Scientist: The target is a DUF5082 domain-containing protein from Pantoea dispersa: MSALSARYEGALKENQDMKYALSAADSGERRRADELKESRLGALNAALLSISNRITETHKELYETSATAAYYQKECEKNDGGAFSNTCEMASRYGLQAASLREQIGSLEKNAEILNEQILALDSKG

The starting nanobody is: QVQLVETGGGLVQAGGSLRLSCAASGSTSALSLMGWFRQAPGKEREFVATIRRRGGRTYYADSVKGRFTISRDNGKNMVYLQMHSLKPEDTAIYYCAASVLRITTEPARYVYWGQGTQVTVSS

How does it sit, numbering each chain sequentially rather than by an antibody scheme?

Colleague: The structures are modelled, and every verdict on binding is a prediction drawn from them, not a measurement. The nanobody lies against target helices. Its CDR3 residues Val100, Leu101 and Val111 cover target Leu48, Leu49, Ser52, Ile55 and Ala112, while its Tyr112 meets target His59 and Glu109. CDR1 hydrogen-bonds to target Glu113 and Asn116, and CDR2 touches target Leu120.

Scientist: Is the interaction likely to be reinforced by Ser29Asp with Arg109Leu in the binder?

Colleague: No, likely badly undermined. Originally, Ser29 in CDR1 hydrogen-bonds to target Glu113, while Arg109 in CDR3 touches target Leu49 and bonds to Asn53. The mutant has no reliable pose. Aspartate might repel the glutamate, but neither change can be singled out.

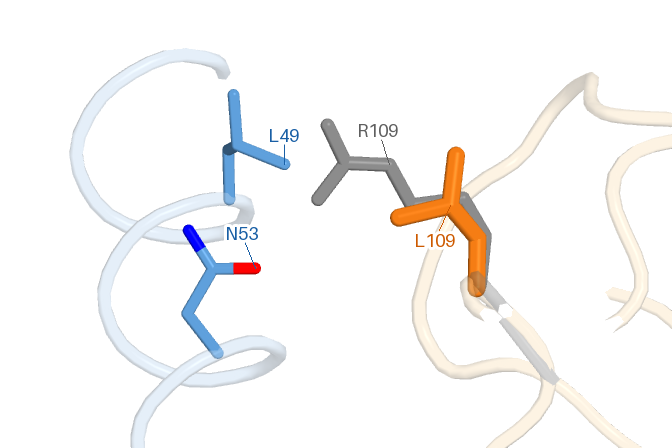
Arg109Leu overlaid on the earlier pose near target Leu49 and Asn53, with the old side chain gray, the new orange and target residues blue. Only one of the repeated predictions is pictured each time, with dashes for its possible hydrogen bonds; the text counts only contacts that most of the models share.

Scientist: Is the Ser32His, Arg109Phe mutant a stronger binder than the starting design?

Colleague: No, it is predicted to be weaker. Position 32 in CDR1 switches its hydrogen bond from target Asn116 to Glu109. The phenylalanine lies against target Asn45, Leu48 and Leu49, without the Asn53 bond. The whole pose shifts, which obscures the cause.

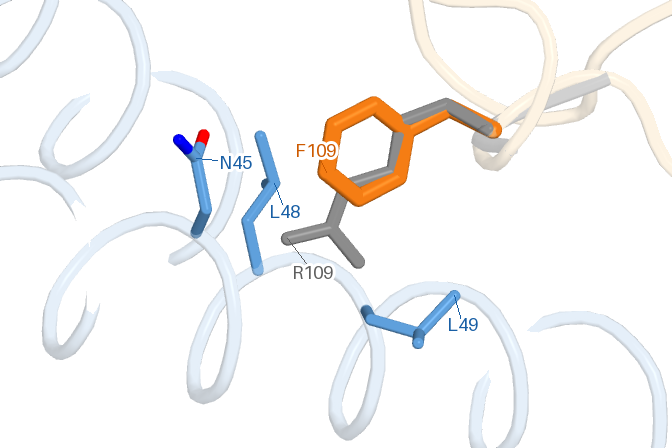
Arg109Phe near target Asn45, Leu48 and Leu49, with the old binder overlaid on the new pose.

Scientist: Does the Arg109Asn mutant bind less well?

Colleague: No, about as well in the prediction. Asparagine only grazes target Leu49 and Ser52 and drops the Asn53 bond, suggesting that the arginine's contacts add little here. The starting design remains the current lead.

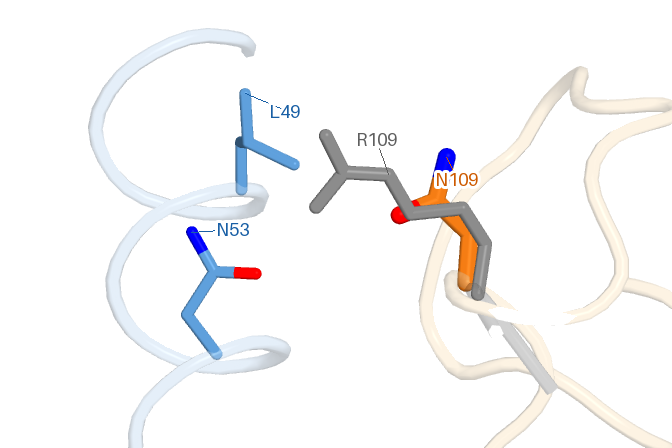
Arg109Asn beside target Leu49 and Asn53.

Scientist: Describe what Arg102Leu does to predicted affinity.

Colleague: It rises. This CDR3 residue gives up a salt bridge to target Asp123, keeps touching Ile119 and now reaches Leu120. Binder Tyr112 also gains a hydrogen bond to target His59. A nonpolar side chain seems to suit the two aliphatic neighbours better, and this mutant becomes the current lead.

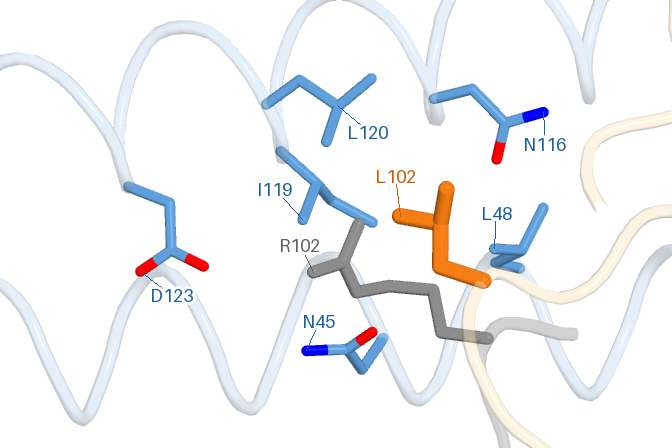
Arg102Leu among target Asn45, Leu48, Asn116, Ile119, Leu120 and Asp123.

Scientist: Are Ser27Tyr and Leu102Asp likely to reinforce the interaction?

Colleague: No, they likely undermine it severely. In CDR1, Ser27 only brushes target Glu109, whereas tyrosine contacts Glu109, Lys110 and Glu113, hydrogen-bonding to the last. But the aspartate replaces hydrophobic packing with a negative charge near target Asp123, and the bond to target His59 disappears. Repulsion is plausible, though the tyrosine's share is unknown.

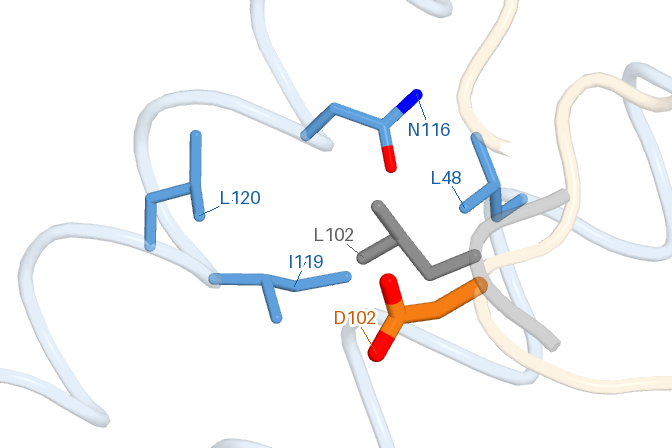
Leu102Asp among target Leu48, Asn116, Ile119 and Leu120.

Scientist: Is the Ser32Arg, Tyr112Phe mutant stronger than the current lead?

Colleague: No, its predicted binding is far weaker, and it cannot be placed with confidence. Phenylalanine lacks the hydroxyl of binder Tyr112, a residue that bonds to target His59 and Glu109. Arginine may also be too bulky where serine meets target Asn116. Either could be responsible.

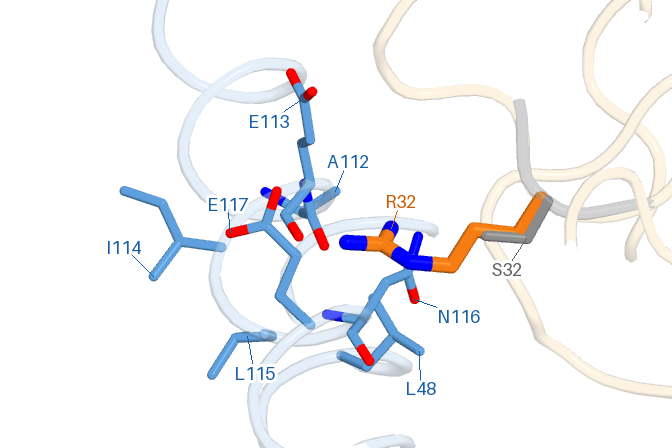
Ser32Arg overlaid on the earlier pose, near target Ala112, Glu113, Asn116 and Glu117.

Scientist: Does the Ser32Ala, Leu102Val mutant bind less well than the current lead?

Colleague: No, it is expected to bind better, and both changes carry forward. Alanine rests against target Asn116 instead of hydrogen-bonding to it, and valine touches Asn116 as well as Ile119 and Leu120. Binder Arg52 in CDR2 now reaches target Leu120 and forms a salt bridge with Asp123. Compact nonpolar residues may let the loops settle more closely.

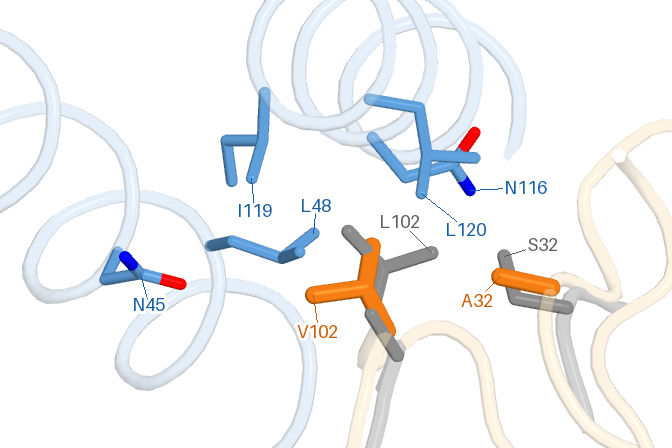
Leu102Val and Ser32Ala with target Asn45, Leu48, Asn116, Ile119 and Leu120.

Scientist: How does predicted affinity respond to Arg109Asn on this lead?

Colleague: It falls. Arginine's packing against target Leu49 gives way to glancing contact with Leu49 and Ser52, and binder Ala32 loses touch with target Asn116. The same change is neutral in the starting design, so its effect apparently depends on the surrounding sequence.

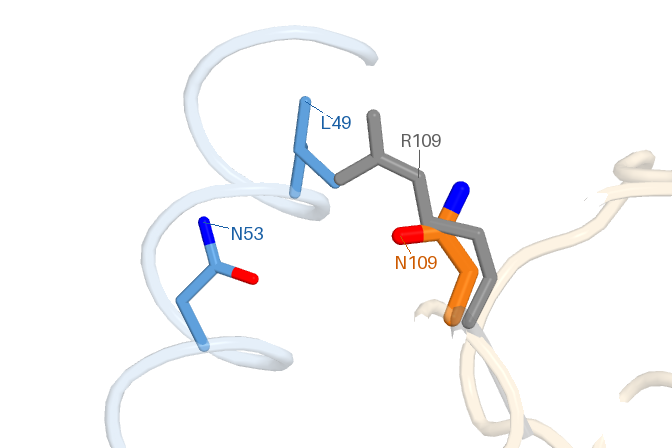
Arg109Asn near target Leu49 and Asn53.

Scientist: Is Leu101Val likely to reinforce the interaction?

Colleague: No, it likely undermines it greatly. Binder Leu101 nestles against target Leu48, Leu49 and Ser52. The shorter, beta-branched valine may fail to reach that patch, although without a dependable pose this remains a guess.

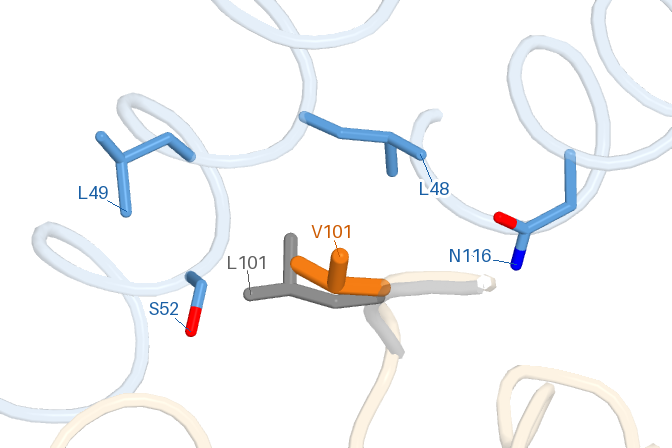
Leu101Val with target Leu48, Leu49, Ser52 and Asn116.

Scientist: Is the Ile103Ser, Arg109Asn mutant a stronger binder than the current lead?

Colleague: Yes, it is predicted to be stronger, and it takes over as the lead. Asparagine again just skims target Leu49 and Ser52, while position 103 in CDR3 has no consistent target contact before or after. Since Arg109Asn alone hurts this same background, Ile103Ser appears to make the difference, at least in this pairing. The contacts do not explain why.

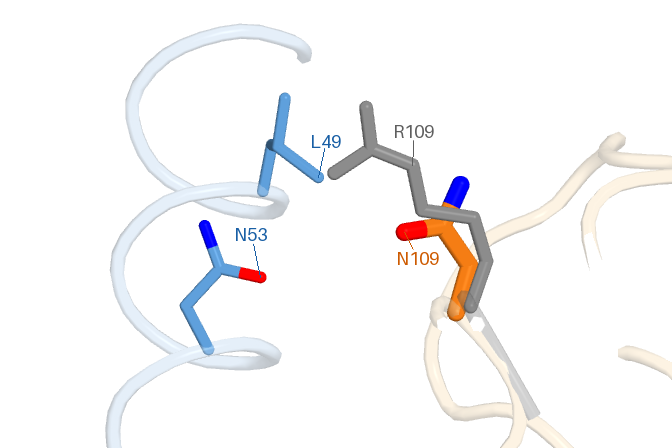
Arg109Asn alongside target Leu49 and Asn53.

Scientist: Does the Ala32Ser mutant bind less well?

Colleague: Yes, far less well, by prediction. Serine regains its hydrogen bond to target Asn116, but binder Val102 loses contact with target Asn116 and Leu120, and binder Arg52 also comes off that leucine. This reversal isolates the value of alanine, which seems to permit neighbouring packing worth more than the hydrogen bond.

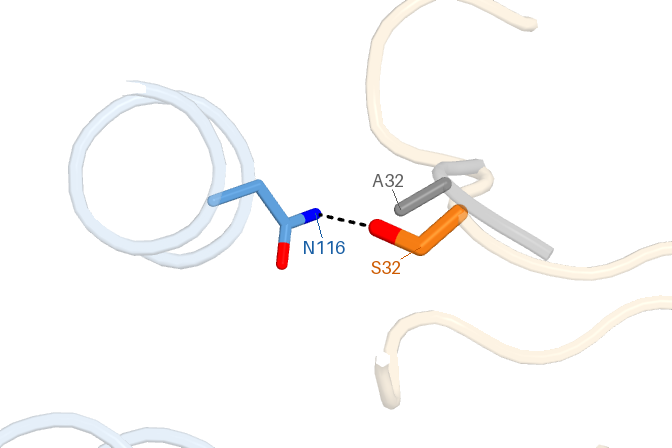
Ala32Ser beside target Asn116.

Scientist: Describe the effect of Arg54Val on predicted affinity.

Colleague: It holds about steady, so the lead keeps arginine. Either side chain at this CDR2 position leans on target Leu120, suggesting that the contact needs no positive charge.

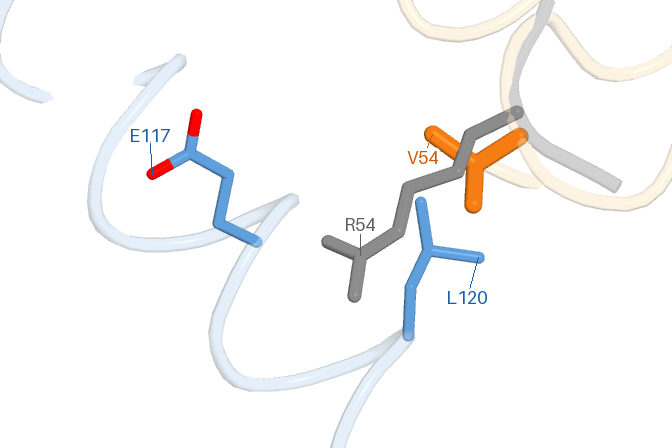
Arg54Val near target Glu117 and Leu120.

Scientist: Is the interaction likely to be reinforced by Arg57Thr with Asn109Phe?

Colleague: No, likely undermined. Position 57 in CDR2 makes no lasting target contact either way. Phenylalanine settles against target Leu49 and binder Val100 picks up target Leu48, but binder Tyr112 loses its bond to target His59. That loss may outweigh the added packing, though neither change is isolated.

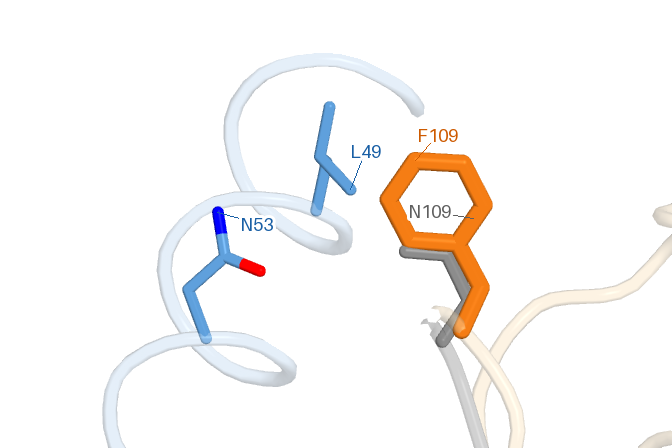
Asn109Phe near target Leu49 and Asn53.

Scientist: Is the Ala30Leu mutant stronger than the current lead?

Colleague: No, it is computed to be much weaker. This CDR1 position keeps its contact with target Glu109 and its backbone bond to Asn116, and adds contact with Glu113. However, binder Ala32 leaves target Asn116, and binder Arg52 loses both target Leu120 and the Asp123 salt bridge. The extra bulk probably props the neighbouring residues away.

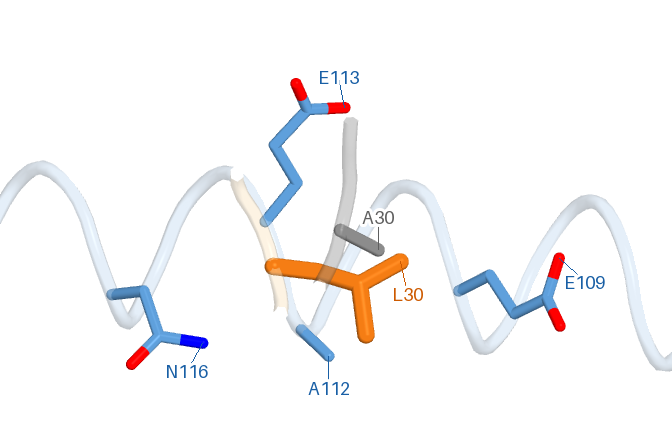
Ala30Leu among target Glu109, Ala112, Glu113 and Asn116.

Scientist: Does the Arg54Lys mutant bind less well?

Colleague: No, about as well in the model, so the lead stands. Lysine stays on target Leu120 and adds a salt bridge to Glu117, while binder Val100 gains target Leu48. The bridge may only repay the cost of stripping water from its charges.

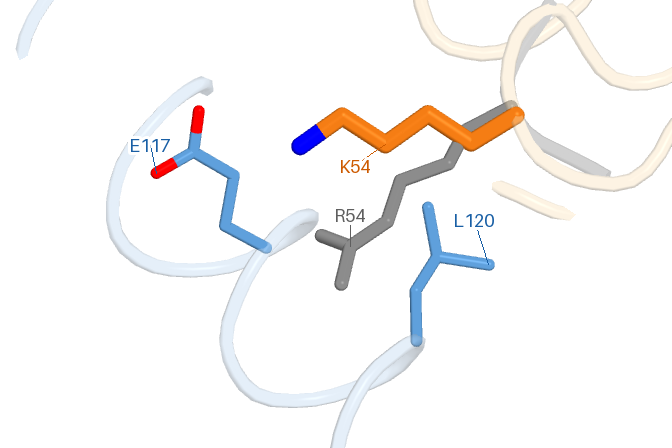
Arg54Lys near target Glu117 and Leu120.

Scientist: Which design is best overall?

Colleague: The one carrying Ser32Ala, Arg102Val, Ile103Ser and Arg109Asn. It has a confidently modelled interface and is predicted to bind far better than the start: QVQLVETGGGLVQAGGSLRLSCAASGSTSALALMGWFRQAPGKEREFVATIRRRGGRTYYADSVKGRFTISRDNGKNMVYLQMHSLKPEDTAIYYCAASVLVSTTEPANYVYWGQGTQVTVSS

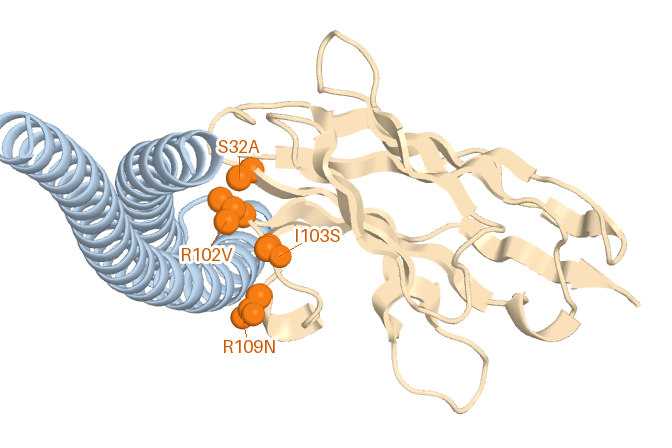
The final complex, with the target pale blue, the binder pale orange and side chains that differ from the start as orange spheres.

Scientist: What does this target want from a binder?

Colleague: The predictions favor close nonpolar packing along its helices. That means binder Leu101 on target Leu48 and Leu49, valine or leucine at binder position 102 on target Ile119 and Leu120, and small alanines at binder positions 30 and 32 near target Asn116. Binder Val100 and Val111 extend the packing, though neither is varied.

The favored design also keeps polar contacts, from binder Tyr112 to target His59 and Glu109, binder Ser29 to target Glu113, and binder Arg52 to target Asp123. Binder position 54 accepts arginine, lysine or valine, and its Ser103 and Asn109 are favored together for unclear reasons.

In the binder, the predictions argue against bulk at 30, serine at 32 and shortening Leu101. Less certainly, since these come in paired changes, they disfavor acids at 29 or 102, large residues at 32 and phenylalanine at 109 or 112. A new contact seems to help little when it costs the neighbours theirs.